Designing a minibinder for an AlpA family phage regulatory protein

The target is an AlpA family phage regulatory protein from Photobacterium, or possibly one domain of it. Its site spans helices and loops, mixing nonpolar side chains with charged ones.

Target sequence: MTDKTFDISRHISWKTDSKKLIRKSALAKSYNVCVRTIDNRIKSSKLPSPIRRNERVVGWMEDTLAEWFKNNKDL

Starting binder, a helical protein of 72 residues: SPADEEAIIIIFMMLPYRASKLEEARKKSPKKFKKYKKKFIKKIKKAIKFVKKNRNKEALRKLEKLLKVVEA

This is the structural model for those sequences.
């Protein structure tokens, strides 16, 4: 009765905090690219707008990245 | 490290979306299914390599199980 793909999908869930800040360096590690590549993707709108303090990229809230990944077709 | 933990969160954040897209493609388009399956397998294998370096046994177990399901 239960869909096997559904069961596996629930096993790939990971612990999340409600408001965890995700840094540029972590995103670079997850994509296996350098930080400059992440900067270029921000500039070209291939990533959501990051939180900035003054002119410095601070990162993204976990929820922002989650929603963006959910709505984007080309990951 | 804190950056490694965050990277694991991101990896697991992206995988359910890809699984959902693969399910949709299975129903709609054999060409998209083949393409997305290949891409998904590549992403899972890269994630396994990263997690092995990080020595996170729980994440590794989940990813290896997922890979077996997708390749079946």
């Amino acid at each position: 009765m239960t869909d096997k793909t559904f069961d596996i999908s629930r096993h790939i869930s990971w612990k999340t905090d409600s408001k965890k800040l995700i840094r540029k360096s972590a995103l670079a590690k997850s994509y296996n690219v350098c930080v400059r590549t992440i900067d270029n993707r921000i500039k070209s709108s291939k990533l959501p707008s990051p939180i900035r303090r003054n002119e410095r990229v601070v990162g993204w809230m976990e929820d922002t990245l989650a929603e963006w990944f959910k709505n984007n077709k080309d990951l | 490290s804190p950056a490694d933990e965050e990277a694991i969160i991101i990896i697991f954040m992206m995988l359910p979306y890809r699984a959902s897209k693969l399910e949709e493609a299975r129903k709609k388009s054999p060409k998209k299914f083949k393409k997305y399956k290949k891409k998904f397998i590549k992403k899972i294998k890269k994630a396994i390599k990263f997690v092995k370096k990080n020595r996170n046994k729980e994440a590794l177990r989940k990813l290896e199980k997922l890979l077996k399901v997708v390749e079946a």

All structures and outcomes here are computed predictions, and real binding may differ.

At the start, the binder's first helix lies across target Ile22, Ala26, Ser30 and Phe69, while its first and third helices both meet target Ile12 and Trp14. Each round changes the parent sequence, meaning the best binder so far, and is judged against it.

Round 1. What does leucine in place of Glu58 do in the third helix?

Prediction: Little difference is expected, and the parent sequence stays. Both side chains rest against target Trp14, and binder Leu66 picks up target His11. The contact with the tryptophan apparently does not need glutamate's charge.

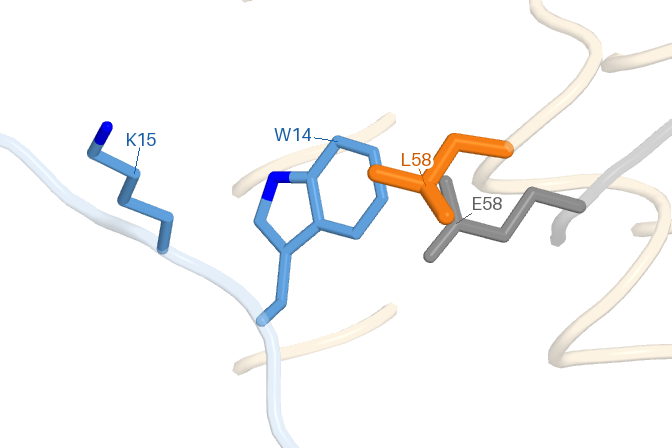
Leucine in place of Glu58 near target Trp14 and Lys15, with the old side chain gray, the new one orange and the target blue. These views use one predicted model apiece and draw its polar contacts as dashes; some don't hold up in repeat predictions, and the text doesn't count them.

Round 2. How does the binder fare with leucine in place of Glu6 and alanine in place of Phe12, both in the first helix?

Prediction: The pair is expected to hurt and is dropped. Glu6 lies against target Ile22 and Ala26, forms a salt bridge with Arg23 and hydrogen bonds to its backbone, while binder Phe12 meets target Trp14. The changed binder cannot be placed reliably. Leucine lacks the polar group and alanine lacks the ring, so either could be responsible.

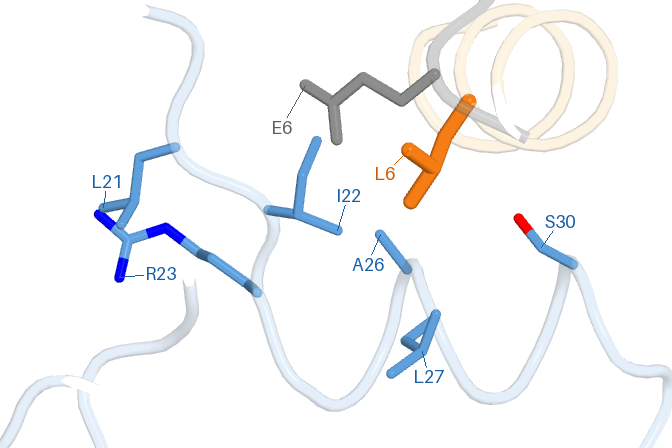
Leucine in place of Glu6 near target Ile22, Arg23 and Ala26.

Round 3. What follows from arginine in place of Glu5 and methionine in place of Ala7 in the same helix?

Prediction: These changes are expected to hurt, and neither is kept. Glu5 has no stable partner, Ala7 sits against target Ser30, and after the changes the binder's placement is uncertain. Methionine may be too large for alanine's space, though the charge reversal at position 5 could also matter.

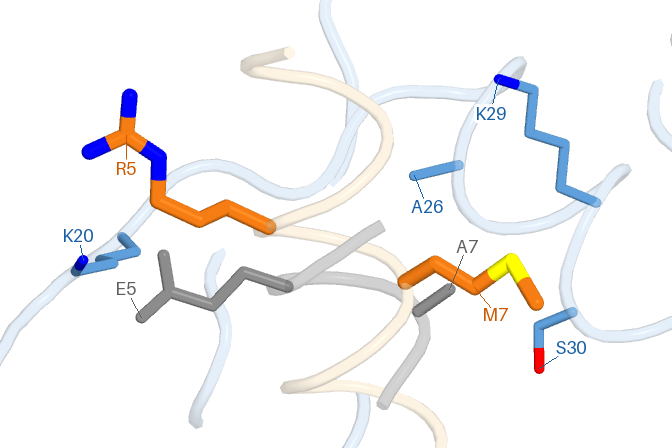
Methionine in place of Ala7 and arginine in place of Glu5, with target Lys20, Ala26, Lys29 and Ser30.

Round 4. What about proline in place of Ile11 in the first helix?

Prediction: Proline is expected to hurt, so Ile11 stays. Isoleucine only grazes target Ser30, yet with proline no dependable complex emerges. Proline lacks the amide hydrogen that a helix uses for hydrogen bonding, so it probably distorts the helix carrying most of the interface.

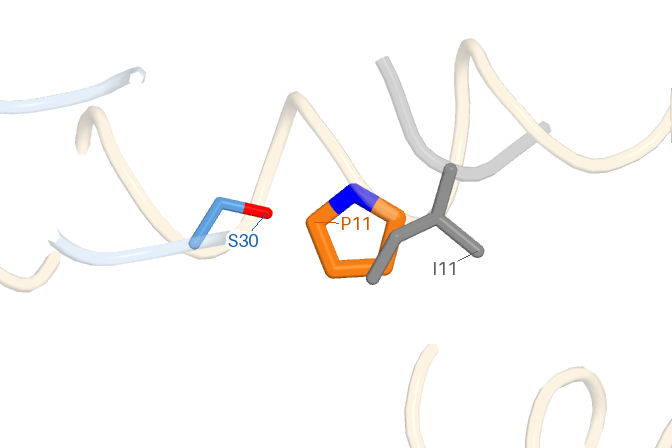
Proline in place of Ile11 near target Ser30.

Round 5. What is the effect of isoleucine in place of Glu6?

Prediction: It is expected to hurt, and glutamate is retained. The binder's position on the target becomes unclear, this time from a change at position 6 alone. Isoleucine cannot reproduce the salt bridge or hydrogen bond to target Arg23, which suggests that these polar links help seat the helix.

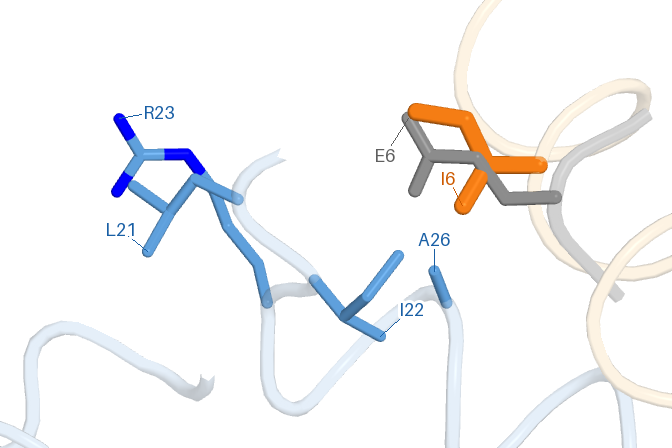
Isoleucine in place of Glu6 near target Leu21, Ile22, Arg23 and Ala26.

Round 6. How does valine in place of Ile10, in the first helix, compare?

Prediction: Valine is expected to help and enters the parent sequence. One carbon smaller, it keeps isoleucine's contacts with target Ile22, Leu27, Ser30 and Phe69 but leaves Ala26. New packing joins binder Glu6 to target Arg23, binder Ala7 to target Lys29, and binder Leu66 to target His11. A smaller nonpolar side chain may let the helix settle closer.

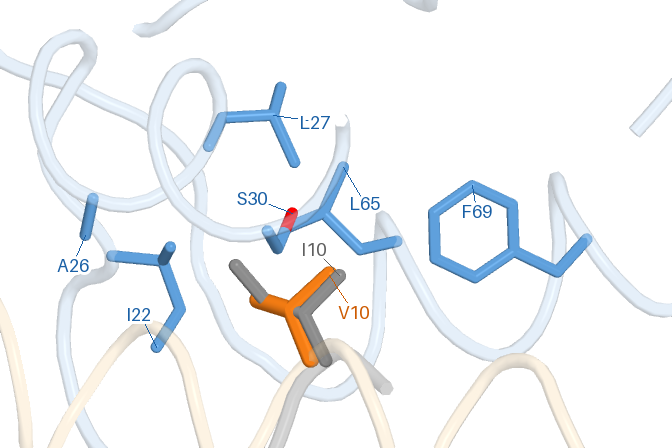
Valine in place of Ile10 among target Ile22, Ala26, Leu27, Ser30, Leu65 and Phe69.

Round 7. What comes of lysine in place of Arg26 in the first helix and glutamine in place of Lys46 in the second?

Prediction: Together they are expected to help, and both carry forward. Arg26 leans on target Phe6, whereas the lysine has no lasting contact at this stage. Position 46 goes from no regular partner to a faint touch on target Asn32. These contacts do not explain the gain, and neither change can be credited alone.

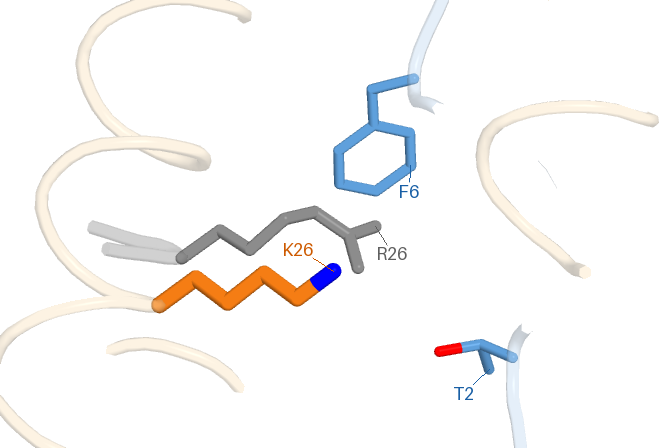
Lysine in place of Arg26 near target Thr2 and Phe6.

Round 8. What happens with tryptophan in place of Glu5 in the first helix and valine in place of Ala59 in the third?

Prediction: This pair is expected to hurt badly and is discarded. Position 5 just brushes target Lys20 either way. Ala59 sits against target Trp14, but valine loses that contact, as does binder Ile8. Binder Glu6 and Ala7 also lose some packing, while binder Leu22 and Glu23 gain contacts around target Phe6 and Ile8. The branched valine may crowd the target's tryptophan and shift the binder, though its effect is not isolated.

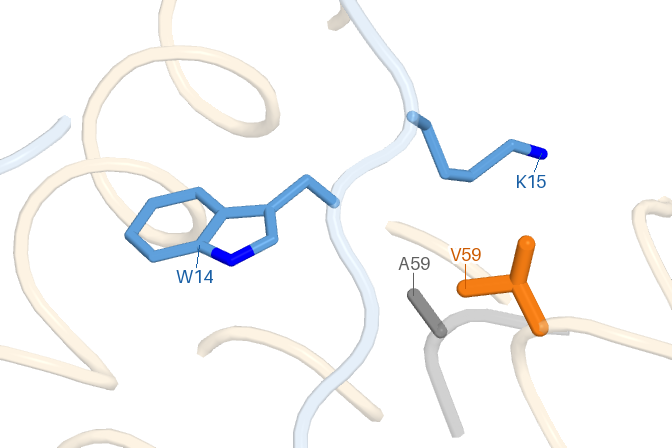
Valine in place of Ala59 near target Trp14 and Lys15.

Round 9. What does valine in place of Leu22 do in the first helix?

Prediction: The change is expected to help and joins the parent sequence. Neither side chain holds a contact with the target, and binder Ala19 parts from target Ile8. The contacts leave this improvement unexplained.

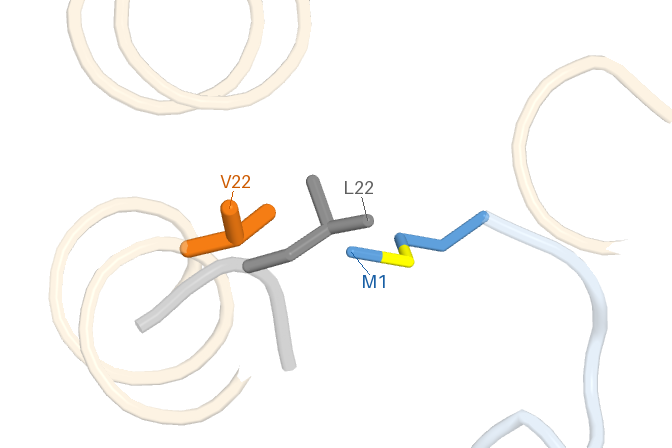
Valine in place of Leu22, with target Met1.

Round 10. How does alanine in place of Ile44, in the second helix, fare?

Prediction: Alanine is expected to hurt and is not adopted. Neither residue engages the target. Binder Lys39 gains a hydrogen bond to the backbone of target Leu75, while binder Tyr17 loses its contact with that leucine. Isoleucine may support the binder's own fold, but the interface offers no clear reason.

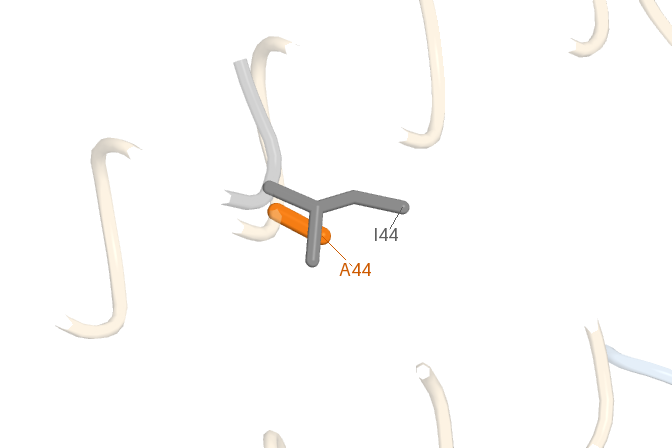
Alanine in place of Ile44, with no target residue near enough to draw.

Round 11. What results from arginine in place of Lys21 in the first helix and arginine in place of Lys39 in the second?

Prediction: The two are expected to help, and both enter the parent sequence. Where Lys21 only skims target Asn72, Arg21 hydrogen bonds to the backbone of target Phe69, Lys70 and Asn72 and lies against Lys73. Position 39, previously unengaged, bonds to the backbone of target Leu75. Binder Gln46 settles onto target Asn32, although binder Val10 leaves target Leu27 and binder Tyr17 leaves target Leu75. Arginine's broad guanidinium group can reach several backbone oxygens at once, which plausibly suits the target's final helix end and tail. Each change's share is unknown here.

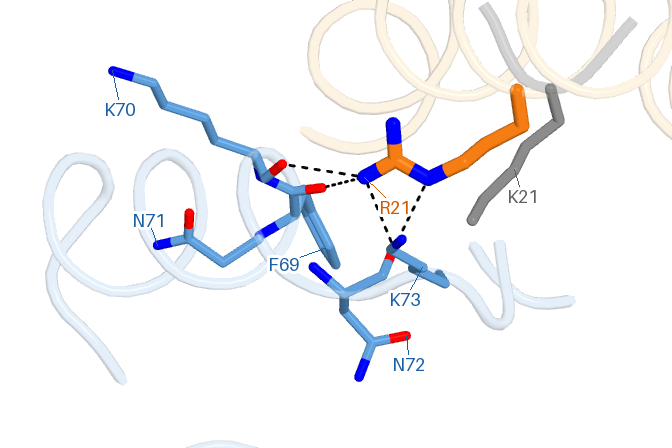
Arginine in place of Lys21 near target Phe69, Lys70, Asn71, Asn72 and Lys73.

Round 12. What about alanine in place of Arg18 in the first helix?

Prediction: This is expected to hurt, so Arg18 remains. The arginine lies along target Leu75, which alanine hardly reaches. Binder Gln46 also loses target Asn32, though binder Val69 gains target His11. A long side chain here seems useful for holding the target's last residue.

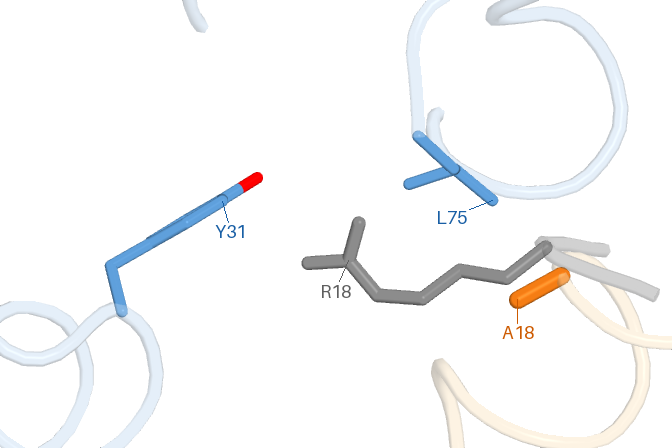
Alanine in place of Arg18 near target Tyr31 and Leu75.

Round 13. How do tyrosine in place of Arg21 and tryptophan in place of Glu58 affect the design?

Prediction: They are expected to hurt greatly, and the parent sequence stands. Tyrosine keeps the backbone bonds to target Phe69 and Asn72 and the contact with Lys73, but misses the bond to Lys70. Position 58 still meets target Trp14. Binder Glu6, Ile8 and Phe12 lose packing on target Arg23, Trp14 and Ile12 respectively, while binder Val10 and Val69 gain some. Tyrosine's poorer hydrogen bonding, tryptophan's bulk or both may be to blame.

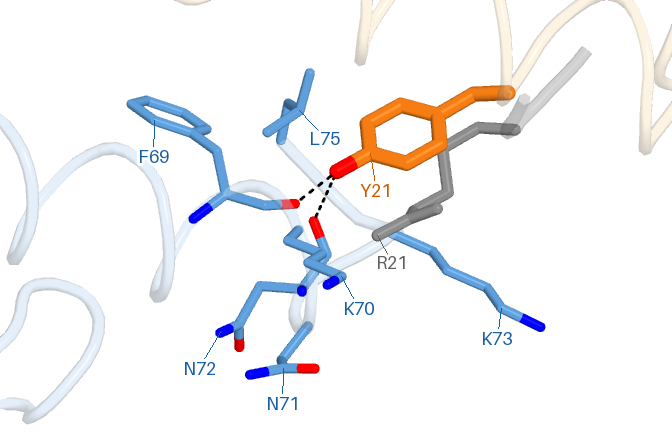
Tyrosine in place of Arg21 near target Phe69, Lys70, Asn72 and Lys73.

Round 14. What is the effect of phenylalanine in place of Lys26?

Prediction: Phenylalanine is expected to hurt and is set aside. In the current parent sequence, Lys26 forms a salt bridge with target Asp3, whereas the uncharged ring finds no stable partner. Binder Phe12 also loses target Ile12, and binder Asn56 loses target Trp14. The missing charge pair is a likely cause.

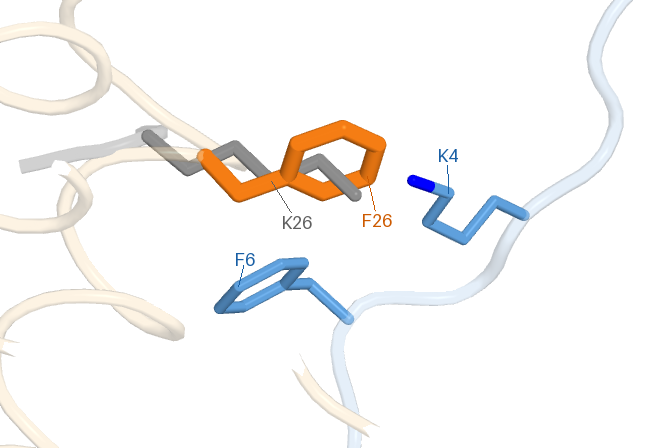
Phenylalanine in place of Lys26 near target Lys4 and Phe6, with the old binder laid onto the new pose.

Round 15. What follows from alanine in place of Pro2 and alanine in place of Arg18, both in the first helix?

Prediction: The combination is expected to hurt and is not kept. Position 2 only grazes target Arg23 either way. Shortening Arg18 again gives up most of its contact with target Leu75, and binder Gln46 again leaves target Asn32. Given round 12, position 18 probably accounts for the decline.

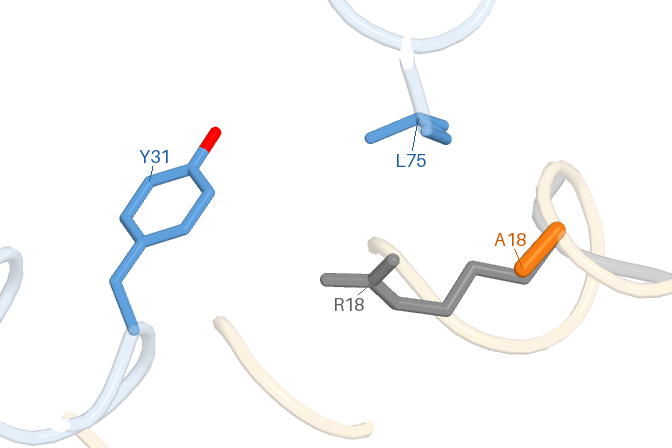
Alanine in place of Arg18, shown with target Tyr31 and Leu75.

Round 16. How does histidine in place of Arg39 compare?

Prediction: It is expected to be about neutral, so Arg39 stays. The shorter histidine loses the backbone bond to target Leu75 and scarcely touches it. However, binder Tyr17 regains that leucine, and binder Lys43 bonds to the backbone of target Tyr31. Either these compensate or the bond from position 39 matters little.

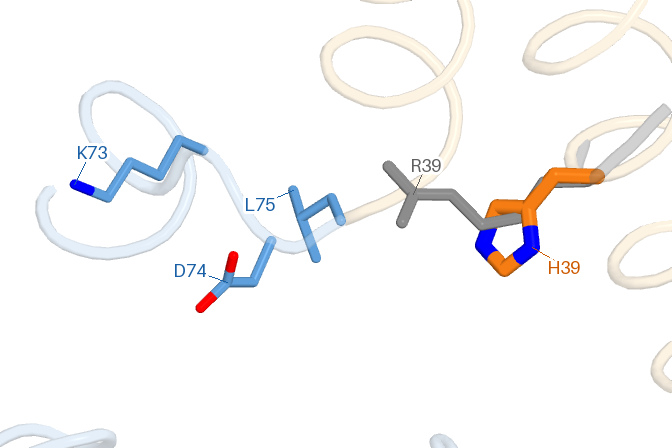
Histidine in place of Arg39 near target Lys73, Asp74 and Leu75.

Round 17. What happens with phenylalanine in place of Lys26 and, in the third helix, leucine in place of Lys62?

Prediction: These changes are expected to hurt and are dropped. Phenylalanine now rests on target Met1 and Lys4 but forfeits the salt bridge with Asp3. Leucine keeps Lys62's contact with target Trp14 but loses its hydrogen bond to the backbone of target Ser13. Among other shifts, binder Glu23 bonds to the backbone of target Ile8 yet approaches the like charge of target Asp7. Added nonpolar contact seemingly does not repay the lost polar links, though leucine's own effect is unknown because phenylalanine is unfavorable by itself.

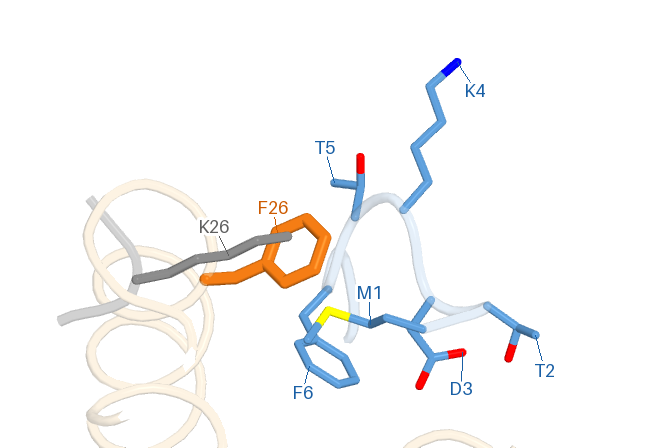
Phenylalanine in place of Lys26, with target Met1 through Phe6.

The best design is the one from round 11, predicted to be far better than the start. It carries valine in place of Ile10 and Leu22, arginine in place of Lys21 and Lys39, lysine in place of Arg26, and glutamine in place of Lys46.

Final sequence: SPADEEAIIVIFMMLPYRASRVEEAKKKSPKKFKKYKKRFIKKIKQAIKFVKKNRNKEALRKLEKLLKVVEA

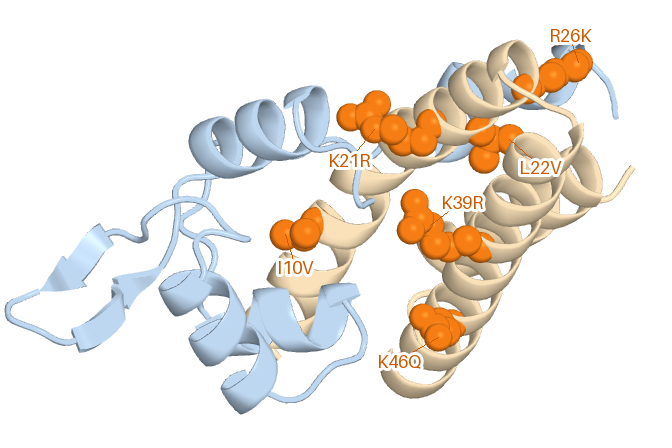
The whole final complex, with the target pale blue, the binder pale orange and side chains that differ from the start as orange spheres.

The predictions favor a binder whose first helix presents a nonpolar face, with Val10, Met13, Met14 and Tyr17 around target Phe69, and valine preferred to isoleucine at position 10. Charged binder residues flank this face: glutamate at 6 for target Arg23, a long arginine at 18 for target Leu75, arginine at 21 for the target backbone from Phe69 to Asn72, and lysine at 26 for target Asp3. Binder Ile8, Phe12, Asn56, Glu58, Ala59 and Lys62 gather around target Trp14. Leucine at 58 and histidine at 39 are tolerated, and valine at 22 and isoleucine at 44 are favored without direct contact.

The predictions disfavor proline in the middle of the first helix, nonpolar replacements at 6 or 26, and alanine at 18. Less certainly, because these occur only in paired changes, they also argue against larger side chains at 7 and 59 and against tyrosine at 21.